# A minibinder on the helical face of Lactonifactor acylphosphatase

A phenylalanine on a helix of the target, acylphosphatase from Lactonifactor, is the landmark of this site: in the starting model, side chains from two helices of a 90-residue minibinder gather around its ring. All structures here are computed rather than measured, as is every judgment that binding rises, falls or holds.

Target sequence: MKIRQRLRIMESSNQKDLKIKLFFLADQMGLSGWIQHEAEGIVAAEIQGEEECLNLYLEQSMALYHISKERLICGPAKKGEAAREGLKIG

Starting binder: NLELFRRLVRTARALHRSAKERGESEVSEEDSDALVRLVEEQHEAMGDFREDERGVEEEIRRVEASGEDASILLSLLRRILEIFKRRRRA

That phenylalanine is the target's F24. Nearby, the target offers nonpolar I20, F23 and strand residue I89, bordered by charged D17, K19, K21 and D27. Each round edits the best binder so far, called the reference, and is compared with it.

## Helix 1 and the nonpolar patch

Round 1 makes L15A. Benchmarked against the reference, the variant ranks lower for predicted binding. The binder's L15 rests against the target's I20 and I89, linking helix and strand, whereas alanine only grazes the latter. The shorter side chain probably leaves nonpolar surface poorly covered. Leucine stays.

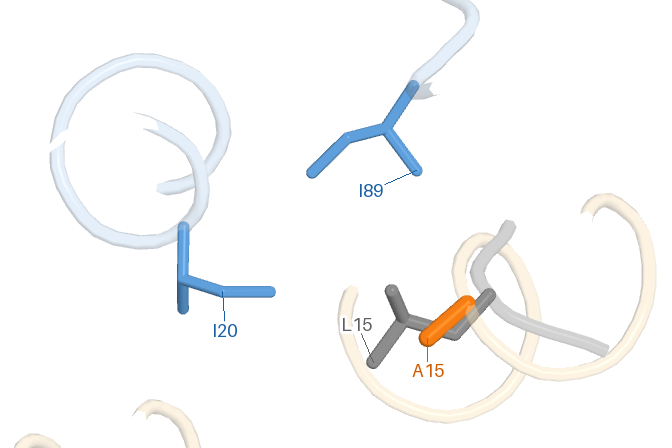
L15A with the target's I20 and I89, showing the old side chain in gray, the new one in orange and target residues in blue. Throughout, dashed lines are the polar contacts of just the one model drawn; the text follows the consensus of the predictions, so the two can differ.

Round 2 swaps in R22H, and the binder is predicted to bind much like the reference. Arginine at this helix 1 position only brushes the target's G90, and histidine makes no lasting contact, so there seems to be little to lose. The edit is not kept.

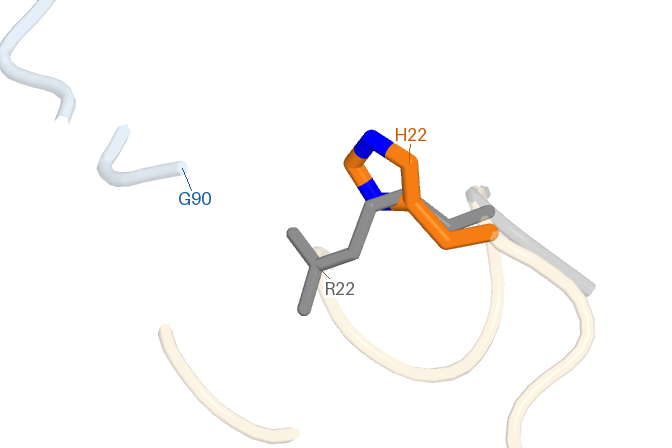
R22H beside the target's G90.

Computed for L8W in round 3: weaker binding to the target. Both leucine and tryptophan lie against the target's F24, and the binder's L4 now reaches that ring too. Added contact evidently need not mean a better fit, and the bulky indole may be hard to accommodate here. The binder keeps L8.

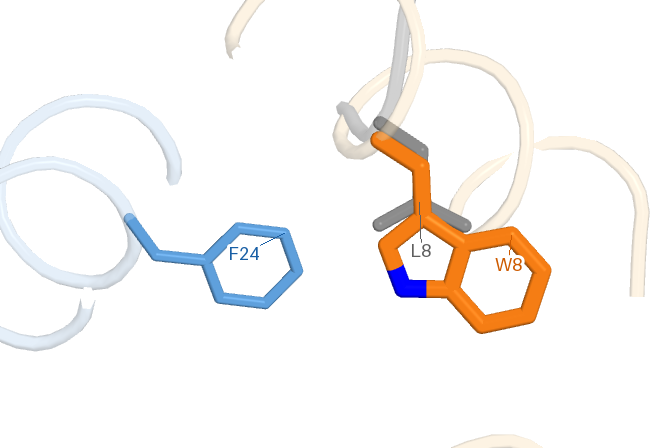
L8W beside the target's F24.

Round 4 makes T11L, which ranks higher than the reference for predicted binding. Threonine touches the target's F23, while leucine spans the target's I20 and F23. Elsewhere, binder L4 gains contact with target F24, and binder L38 with target I20. Replacing a small, partly polar side chain with a longer hydrocarbon plausibly fills this nonpolar patch better. The T11L variant becomes the reference.

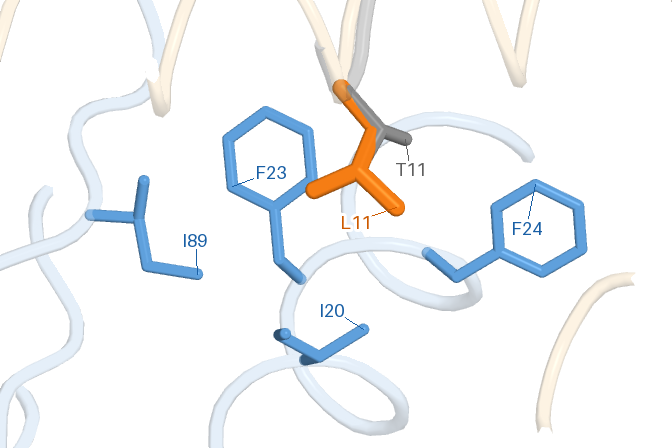
T11L among the target's I20, F23, F24 and I89.

## Helix 2 and the charged border

Swap in E41D for round 5, and predicted binding ends up about where it was. On helix 2, the binder's E41 forms a salt bridge with the target's K21 but also sits near the target's like-charged D17. The shorter aspartate engages neither, so losing an attraction and a repulsion together may cancel out. Glutamate stays.

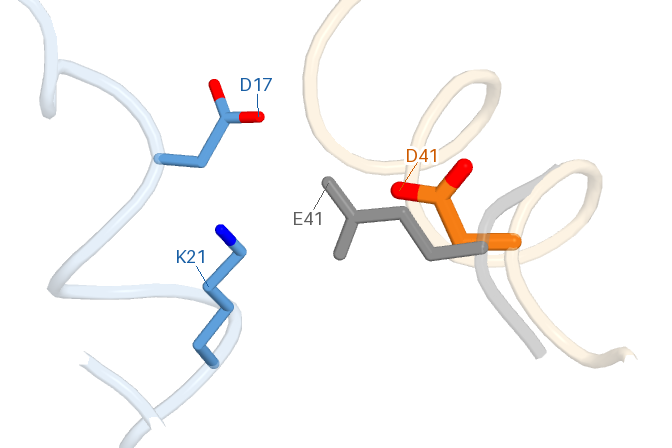
E41D with the target's D17 and K21.

Computed for E41K in round 6: essentially unaltered binding. Lysine gives up the salt bridge and the repulsion from the target's D17, and brings a positive charge near the target's K21. Binder L38 also loses touch with target I20. With both shortening and charge reversal tolerated, position 41 appears to contribute little overall. The reference is unchanged.

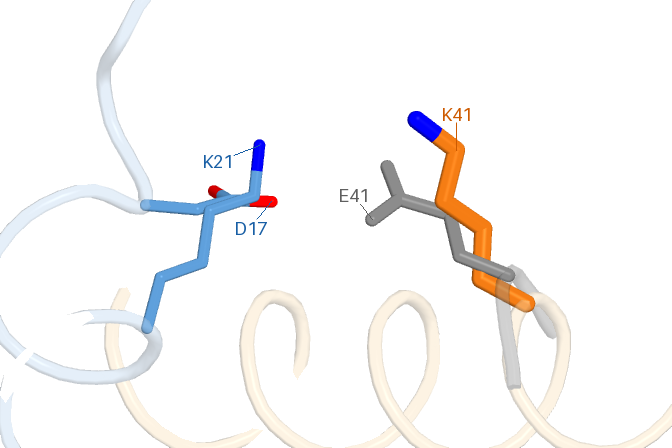
E41K with the target's D17 and K21.

## Around the target's I20 and F23

Round 7 makes L15I, and the variant ranks about level with the reference for predicted binding. Isoleucine holds on to the target's I20 but not its I89, and binder L38 again slips off target I20. Read alongside L15A, this suggests that position 15 needs nonpolar bulk but tolerates different branching. Leucine is retained.

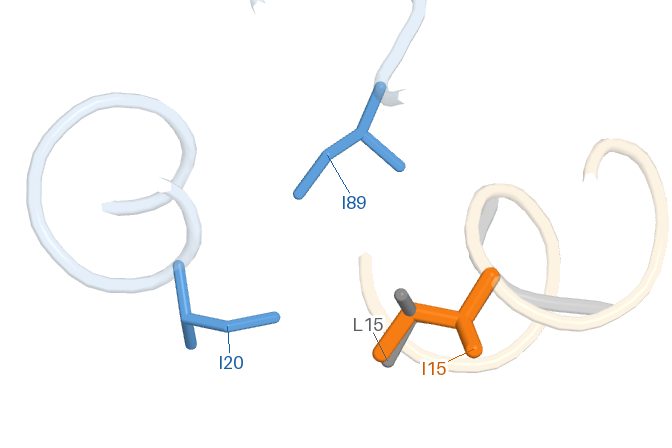
L15I with the target's I20 and I89.

Swap in L11F for round 8, and the design ends up a far weaker binder in the prediction. Phenylalanine meets the target's I20 and F23, just as leucine does. However, binder R10 no longer lies against target D27, and binder E41 is no longer close to target D17. The rigid ring may be too large, shifting the binder on the site. Of threonine, leucine and phenylalanine, the middle size fares best, and it stays.

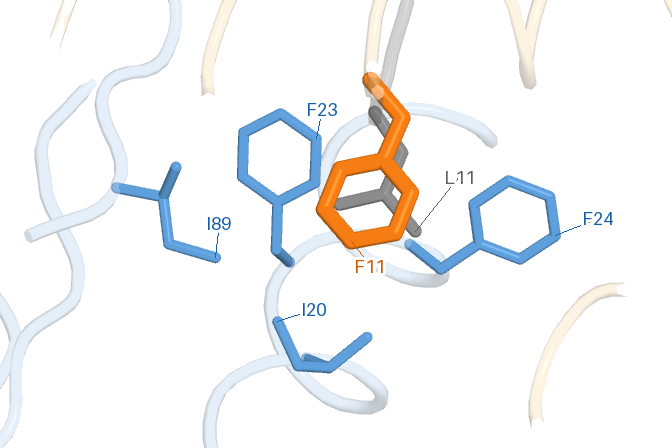
L11F among the target's I20, F23, F24 and I89.

## Binder loops and the target's terminal strand

Computed for A70L in round 9: about the same binding. Neither side chain at this binder loop position makes a persistent contact with the target, so the extra hydrocarbon presumably has nothing there to cover. Alanine remains.

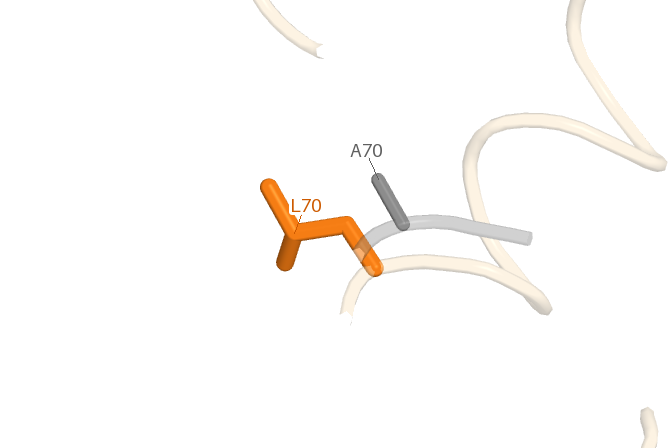
A70L, with no target residue near enough to be drawn.

Round 10 combines L2P and S18D. Benchmarked against the reference, the pair ranks higher for predicted binding. In a binder loop, L2 has no stable target contact, while proline lightly touches the target's Q28. On helix 1, serine's hydrogen bond to the backbone of target I89 gives way to aspartate lying against target I89 and G90. Closer fit along the strand could help, as could proline's restriction of the backbone, but this round cannot separate them. Both edits are carried forward.

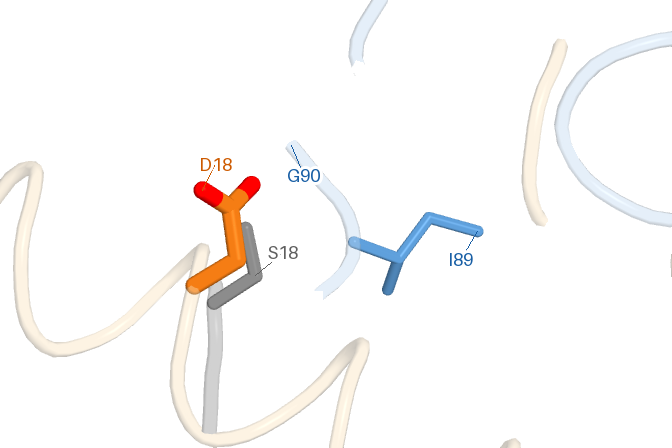
S18D with the target's I89 and G90.

Round 11 swaps in D18N, and the binder is expected to bind much like the new reference. Asparagine has nearly the shape of aspartate and sits against the same target residues, I89 and G90. The negative charge therefore seems dispensable. Aspartate stays.

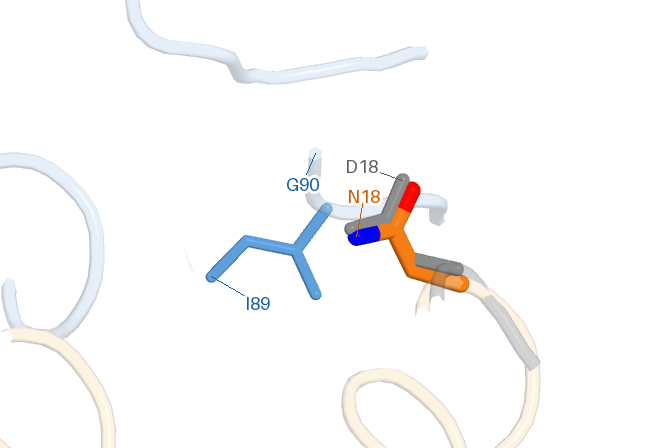
D18N with the target's I89 and G90.

## Along the faces of both helices

Computed for R10G with L38Y in round 12: much weaker binding. Glycine removes the packing and salt bridge that binder R10 makes with target D27. On helix 2, tyrosine keeps leucine's contacts with the target's I20 and F24.

The surroundings also rearrange. Binder L11 gains the target's F24 and I89, but binder L4 leaves target F24, binder R7 loses its hydrogen bond to that residue's backbone, and binder L15 leaves target I20. The missing salt bridge, glycine's tendency to loosen a helix and crowding by tyrosine are all plausible causes. Neither edit can be blamed alone, and both are dropped.

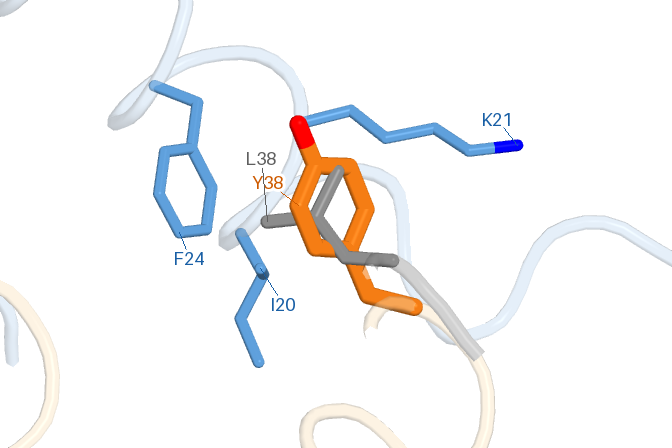
L38Y with the target's I20, K21 and F24.

Round 13 pairs A14F with D18L, and the variant ranks far below the reference for predicted binding. Like alanine, phenylalanine at position 14 on helix 1 touches the target's F23. Leucine at 18 keeps the target's G90 but loses its I89. A ring in a space suited to a methyl group may push the helix away, although leucine could itself be at fault. Neither edit is kept.

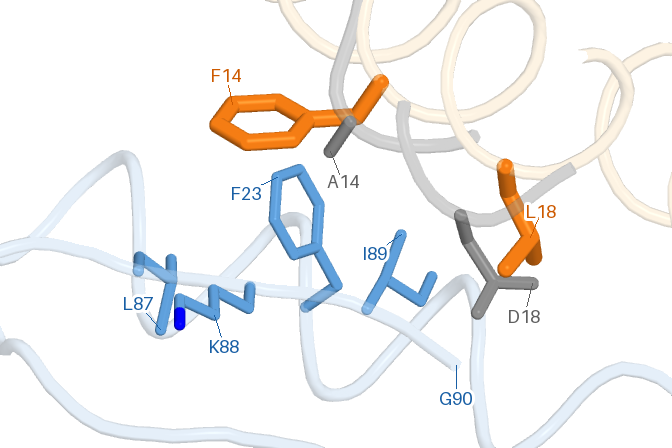
A14F and D18L with the target's F23, L87, K88, I89 and G90.

Swap in A14Y and E30Y for round 14, and the design ends up a much weaker predicted binder. Tyrosine at 14 reaches the target's L87 as well as its F23. On helix 2, E30 only skims the target's K16, whereas tyrosine rests against the target's K16 and H37 and hydrogen-bonds to the target's E11, H37 and K16 backbone. Meanwhile, binder D18 loses target I89.

The new contacts do not account for such a drop. This round and the previous one share an aromatic residue at 14 and a lost strand contact at 18, which suggests crowding, though neither isolates it. The reference stands.

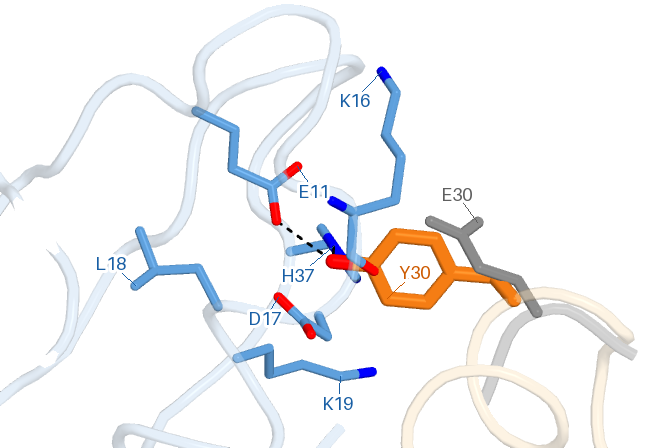
E30Y with the target's E11, K16, D17, L18, K19 and H37.

## The periphery of the interface

Computed for D48Y in round 15: tighter binding to the target. Neither aspartate nor tyrosine at this binder loop position touches the target consistently, so the contacts do not explain the gain. An effect on the binder's own conformation is possible but unproven. D48Y joins the reference.

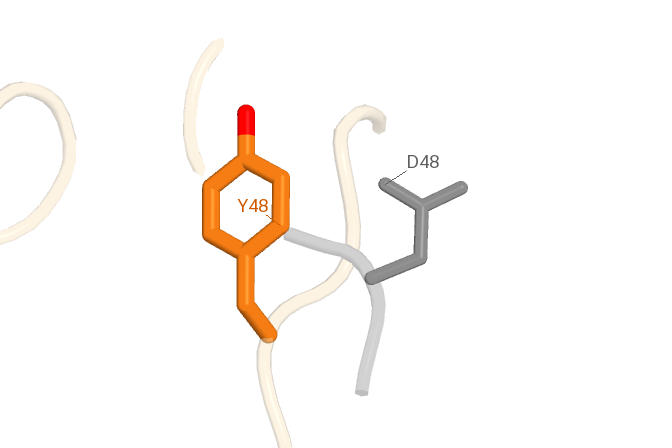
D48Y, with no target residue close enough to be drawn.

Round 16 combines D18S and E21R. Benchmarked against the reference, the variant ranks about equally for predicted binding. Serine trades aspartate's contacts with the target's I89 and G90 for a hydrogen bond to the backbone of target I89. Arginine at 21 on helix 1 bonds to that backbone too, where glutamate had no lasting contact, and binder L38 loses target I20. Hydrogen bonds may substitute for packing along this strand. The edits are not adopted.

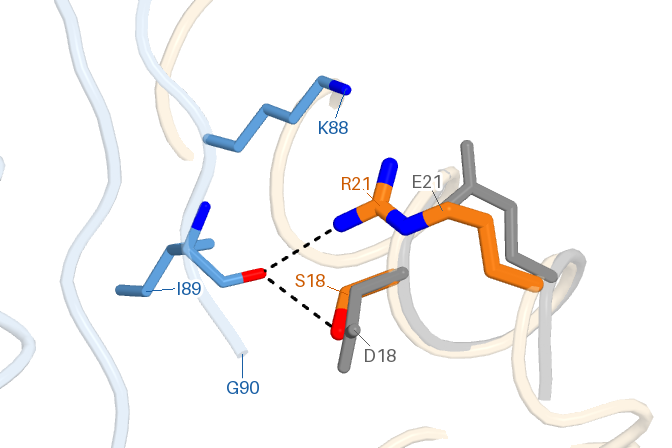
D18S and E21R with the target's K88, I89 and G90.

## The whole interface

The best design carries L2P, T11L, S18D and D48Y. It ranks far above the start for predicted binding, and its interface is modelled with confidence.

Final binder: NPELFRRLVRLARALHRDAKERGESEVSEEDSDALVRLVEEQHEAMGYFREDERGVEEEIRRVEASGEDASILLSLLRRILEIFKRRRRA

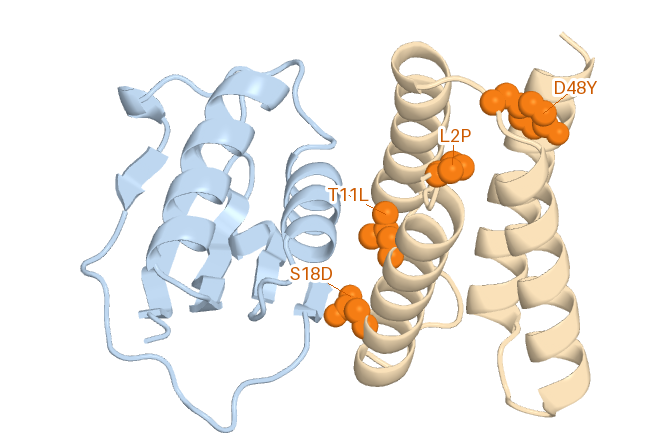
The final complex, with the target in pale blue, the binder in pale orange and the side chains changed by L2P, T11L, S18D and D48Y as orange spheres.

The predictions favor a binder that covers the target's I20, F23, F24 and I89 with medium-sized aliphatic side chains. On the binder, that means leucine at 8 and 11 and leucine or isoleucine at 15, supported by L4, L38 and a small A14. Around this core, the best model has binder R7 hydrogen-bonding to the target's Q28 and F24 backbone, while binder R10, D31 and R37 pair with target D27, K19 and D17, respectively. None of these polar links is tested alone.

Charge appears to matter little at binder position 41, and aspartate and asparagine serve about equally at 18. The predictions also favor P2 and D18 introduced together, and Y48 for reasons the interface does not reveal. They disfavor shrinking position 15 to alanine, tryptophan at 8 and especially phenylalanine at 11. Aromatic residues at 14 or 38 and glycine at 10 also call for caution, although each appears only alongside another edit.